Client: The target is a toxin from Enterobacterales.

Its sequence, possibly a single domain: MNKMTIIRFQLLVHQLLQVHYGITLSDTGLSDDAEVSRMIELGISPVSVVNRLVDKYHLDKLNASCYLPASPYVSDSDALLAQAQLSGAINPDVMPDNP

The starting minibinder: SVAAGMRDASNLFRRLVPAQREELDALAERLRASPRDNDEKLRRIEEAREIVDRRSRRARELVARGDREALEEFGDLALSLANDIMGIIAELSQ

Consultant: All the structures and binding effects here are predictions, and none comes from a measurement.

Client: The first round changes the binder by S56E and D76A. How does it fare?

Consultant: It ranks far better and becomes the reference, the design that later changes build on. Binder position 56, in helix 2, has no steady target contact either way. In helix 3, D76 hydrogen-bonds to target Q15 and rests against L86 and S87, whereas alanine only grazes that area. Removing a charge beside a leucine may help, but the pair shares the credit.

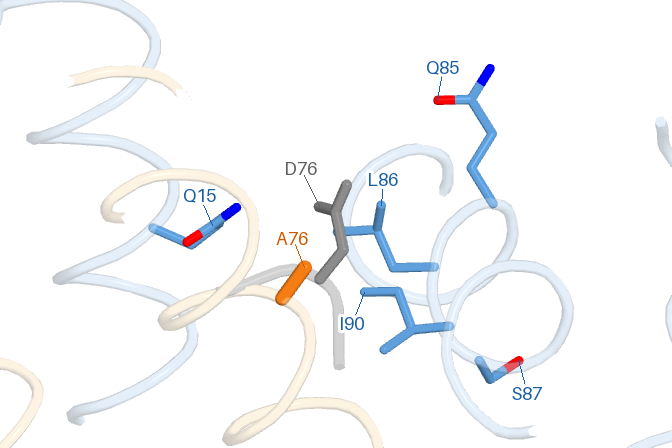
D76A near target Q15, L86 and S87, with the old side chain gray, the new one orange and target residues blue. In every panel, a dashed line is a polar contact in that particular model; a bond that most other predictions lack is treated as absent in the text.

Client: What about E72G?

Consultant: It is predicted to be tolerated, ranking about the same, and the reference stays. In helix 3, glycine gives up the glutamate's contact with target V19 but keeps the backbone hydrogen bond to target Q15. The V19 contact therefore seems dispensable.

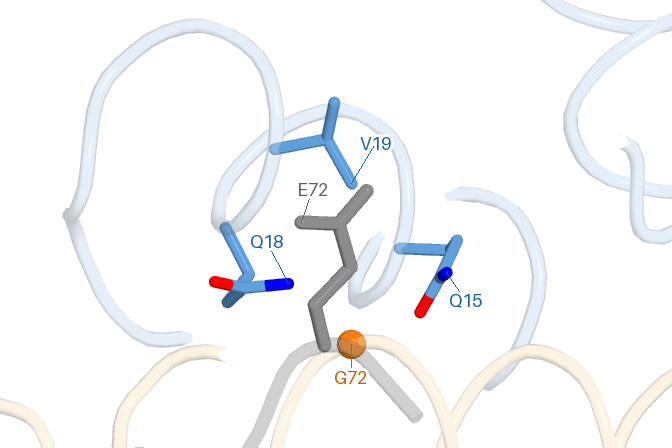
E72G beside target Q15, Q18 and V19.

Client: And R15K with L79I?

Consultant: That pair ranks far worse. R15, in binder helix 1, lies against target I7, hydrogen-bonds to Q10 and forms a salt bridge with D33. Binder L79, in helix 3, nestles among target L11, L12, A82 and Q83. The variant cannot be placed reliably, so its contacts are unknown. Lysine's shorter reach or isoleucine's branching near the backbone could be responsible.

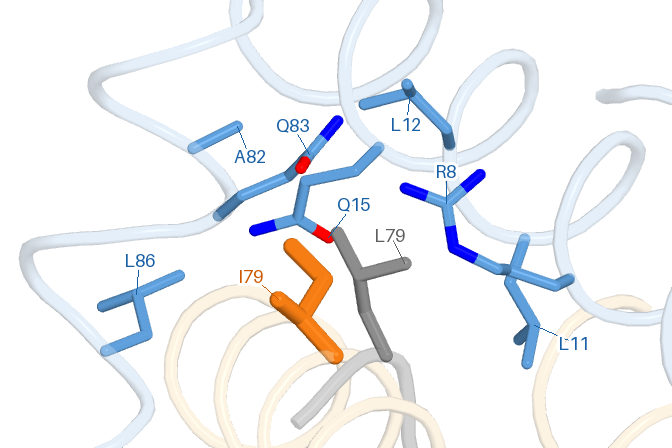
L79I laid onto the earlier design's pose, among target L11, L12, A82 and Q83.

Client: How do L16V and R55S do?

Consultant: They make a far poorer predicted binder, with no dependable position on the target. In the reference, L16 of helix 1 touches target I7, and R55 of helix 2 hydrogen-bonds to target N91. Both replacements are shorter and may fall short of those partners.

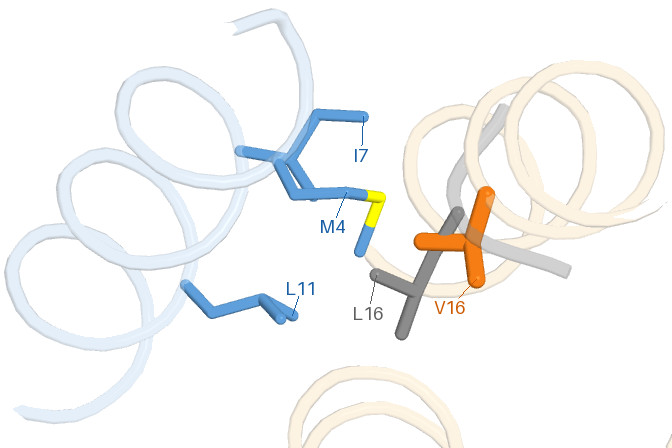
L16V with target M4, I7 and L11.

Client: What happens with A82Q in the binder?

Consultant: It is predicted to be severely damaging. This helix 3 alanine sits against target R8, and with glutamine no convincing complex emerges. The likely reading is that the helix comes too close to the target here to admit a long side chain.

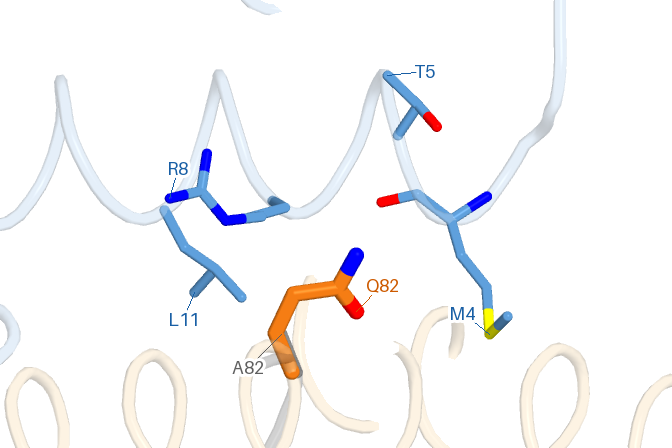
Binder A82Q overlaid on the earlier pose, near target M4, T5, R8 and L11.

Client: What does E72P do?

Consultant: The design ranks far worse. Proline only brushes target Q15 and L86, losing both the V19 contact and the backbone hydrogen bond to Q15. Since glycine keeps that bond and is tolerated, proline probably distorts the local backbone.

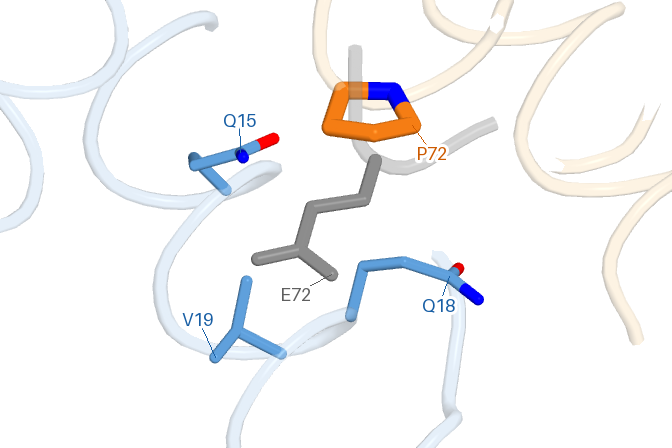
E72P beside target Q15, Q18 and V19.

Client: Next is D8M with A19F.

Consultant: This round ranks far worse, and the binder's placement becomes uncertain. D8, in helix 1, hydrogen-bonds to target T24 and S26 and to the backbone of L25 and S26, a network methionine cannot reproduce. Binder A19, further along that helix, only skims target K3 and M4, but phenylalanine might crowd them. Either change could be at fault.

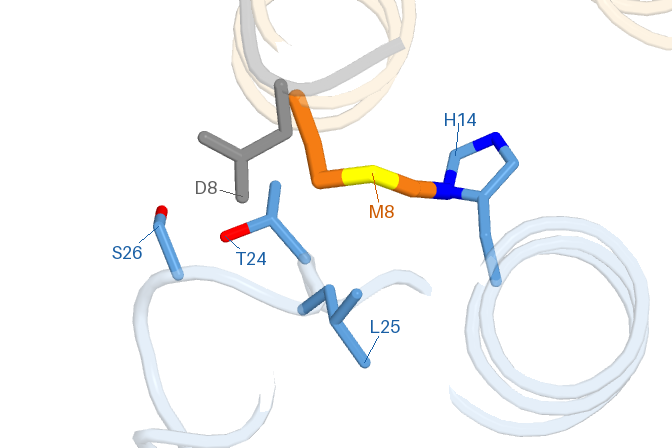
D8M near target H14, T24, L25 and S26.

Client: And D8L with R55E?

Consultant: The result is a far poorer predicted binder, without a trustworthy arrangement. Leucine resembles aspartate in size, but its side chain cannot hydrogen-bond to target T24 or S26. R55E also reverses the charge next to target N91, and the two effects cannot be separated.

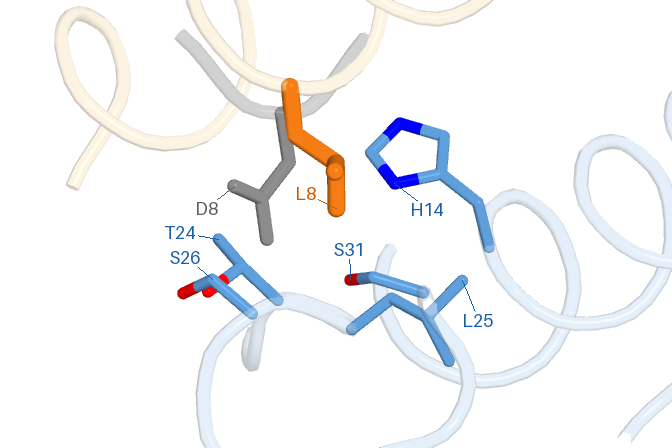
D8L near target H14, T24, L25, S26 and S31.

Client: How about L77K?

Consultant: Heavy damage is predicted. L77, in binder helix 3, leans on target I90, while the lysine variant finds no clear binding position. I infer that this hydrophobic contact, or the helix's own packing, accommodates a charge poorly.

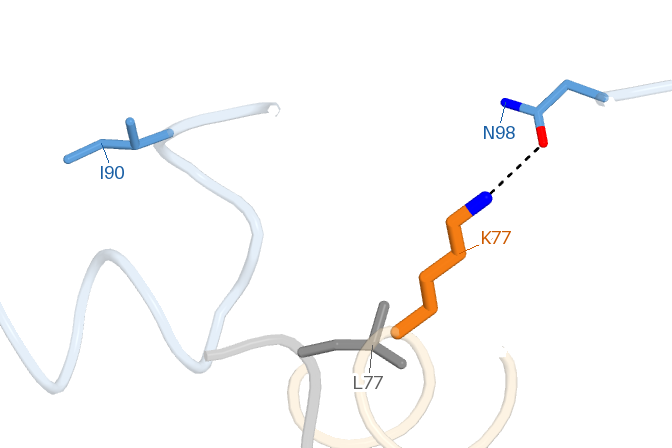
L77K with target I90 and N98.

Client: What comes of D8Q and M86L?

Consultant: They rank worse. Glutamine keeps a hydrogen bond to target S26 and lies against H14, T24 and L25, but loses the bonds to T24 and the target backbone. In binder helix 3, L86 touches target M4 and R8 just as methionine does. The thinner hydrogen-bond network is the visible suspect, though leucine's shape may also matter.

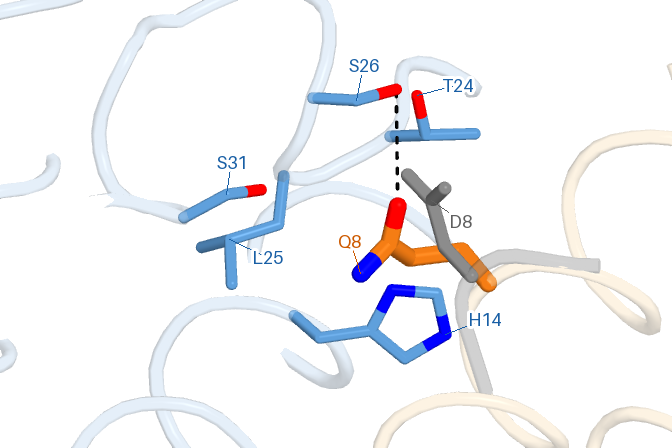
D8Q among target H14, T24, L25 and S26.

Client: Suppose D8L comes with R15Y?

Consultant: That ranks far worse, leaving no reliable complex to inspect. Leucine cannot supply the hydrogen bonds around target S26, and tyrosine cannot form the salt bridge with target D33. Helix 1 plausibly loses both polar anchors at once.

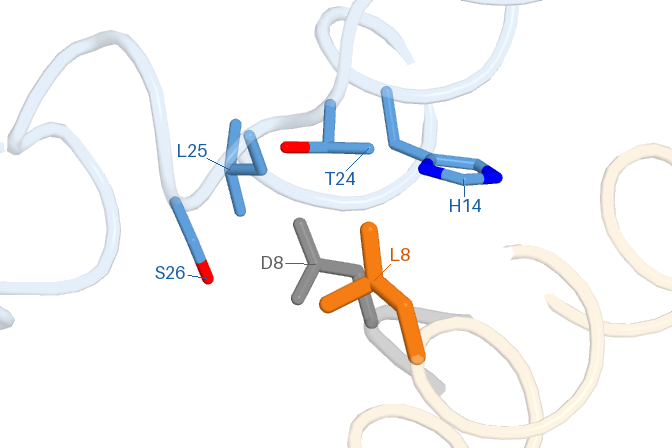
D8L superimposed on the earlier pose, by target H14, T24, L25 and S26.

Client: What about E23N?

Consultant: It is predicted to be highly damaging. E23, in binder helix 1, hydrogen-bonds to target N2 and lies against M4. The variant's contacts cannot be assigned with confidence. Asparagine can also hydrogen-bond, so glutamate's extra length or negative charge is probably what counts.

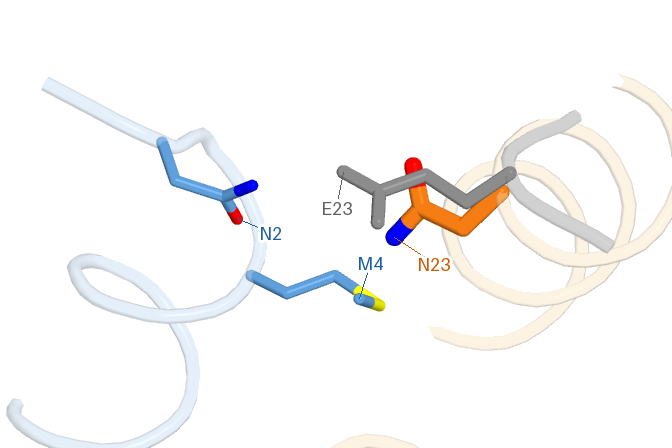
E23N laid onto the earlier pose, next to target N2 and M4.

Client: And S80Y together with M86Y?

Consultant: They give a far poorer predicted binder that has no settled placement. In helix 3, S80 only grazes target L86, while binder M86 fits against target M4 and R8. A bulky ring may be too much at either site.

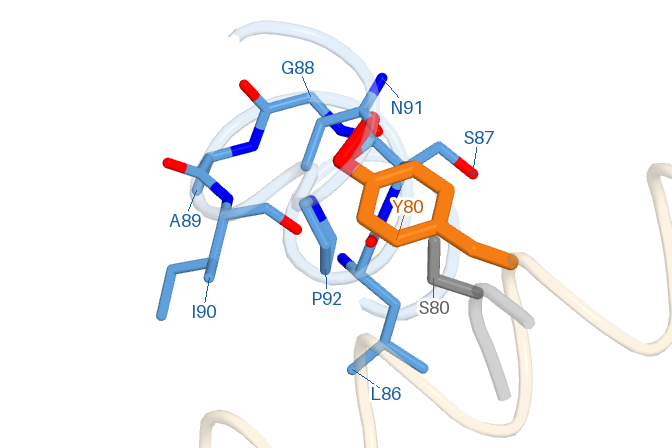
S80Y beside target L86, S87, I90 and N91.

Client: How does E72R turn out?

Consultant: It ranks better and becomes the reference. Arginine keeps the same backbone hydrogen bond to target Q15 and the contact with V19. Elsewhere, binder N83 gains a hydrogen bond to target Q83, and binder I89 loses touch with target M4. The local contacts do not explain the gain, though a positive charge may suit this acidic target.

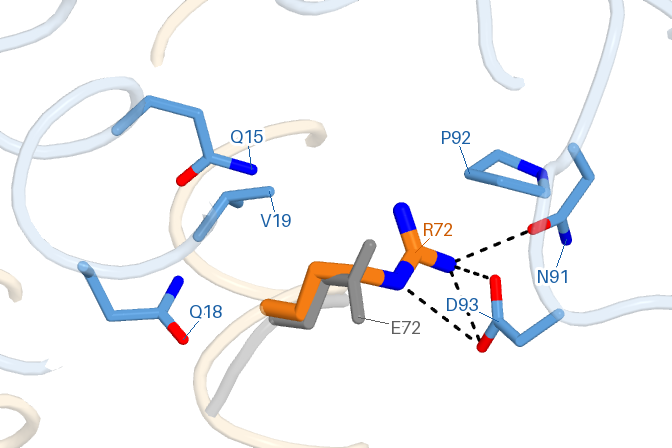
E72R with target Q15, Q18, V19 and D93.

Client: What do S1K and E69F bring?

Consultant: The pair ranks worse and is not kept. At the binder's tip, serine brushes target T24, and lysine brushes G22 and I23 as well. Position 69, in helix 3, makes no steady contact before or after. Binder D8 gains contact with target S26, but binder N83 loses its hydrogen bonds to target R8 and Q83, so the cost may be indirect.

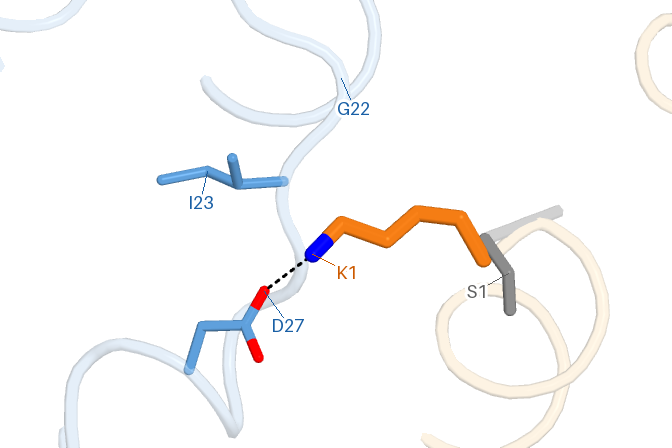
S1K near target G22, I23 and D27.

Client: And Q20A with A76Q?

Consultant: This is a better predicted binder, and both changes enter the reference. In helix 1, alanine touches target M4 as glutamine does, and binder L16 and I85 now reach M4 too. Q76 stays at the margin, adding a light touch on target L81, while binder L79 loses contact with target A82. A smaller residue at 20 may let the helices close around M4, but this round does not isolate it.

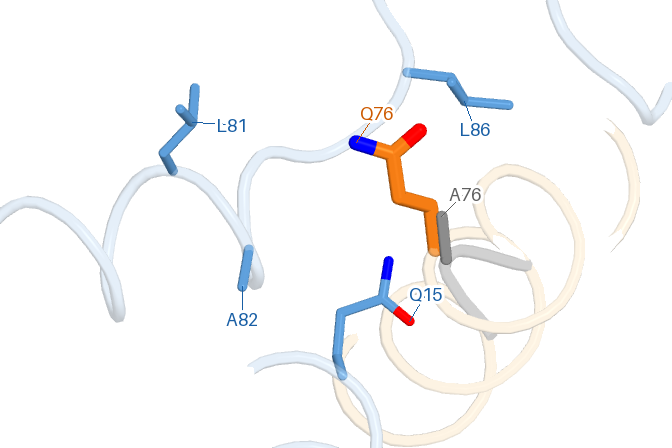
A76Q near target Q15, L81, A82 and L86.

Client: What about E56S and Q76A?

Consultant: They rank about level with the reference, which stays. Position 56 still has no steady contact, and alanine at 76, like glutamine, only skims target Q15, A82 and L86. Binder L16 loses its contact with target M4 at no evident cost. Unless the changes offset each other, this hints that the earlier gains owe more to removing D76 and to Q20A.

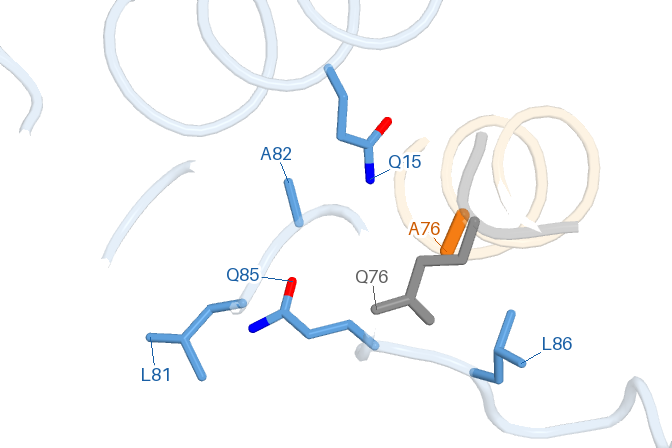
Q76A near target Q15, A82, Q85 and L86.

Client: Which design is best overall?

Consultant: The current reference, which differs from the start by Q20A, S56E, E72R and D76Q. It ranks far better than the starting design, and its interface is predicted with confidence.

Its sequence: SVAAGMRDASNLFRRLVPAAREELDALAERLRASPRDNDEKLRRIEEAREIVDRRERRARELVARGDREALREFGQLALSLANDIMGIIAELSQ

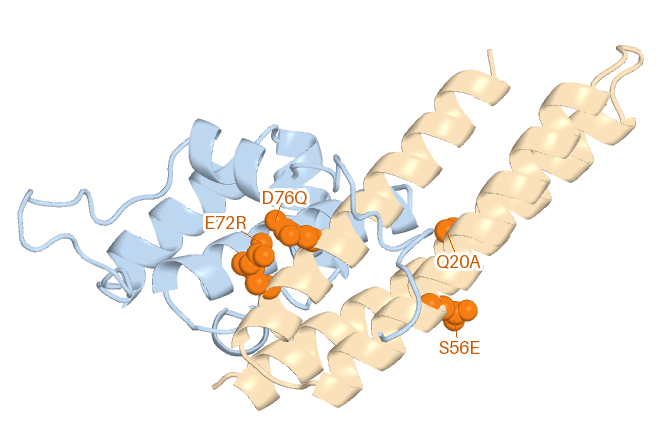
The final complex, with the target pale blue, the binder pale orange and side chains that differ from the start as orange spheres.

Client: So what does this target want from a binder?

Consultant: The predictions favor a hydrophobic face on helices 1 and 3, bordered by polar anchors. Binder L12, A78 and L79 cover target L11, while binder L16, A20, I85 and M86 gather around target M4. For anchors, they favor aspartate at 8 for target T24 to S26, arginine at 15 for target Q10 and D33, and glutamate at 23 for target N2.

Single changes support keeping binder E23, a hydrophobic L77 and a small A82, and choosing arginine at 72. The case for D8, R15, L16, L79 and M86 rests on contacts and paired changes, as does the preference for alanine at 20 and a neutral residue at 76.

The predictions disfavor proline at 72, lysine at 77, a longer side chain at 82 and asparagine at 23, along with every tried pair that replaces D8 or R15.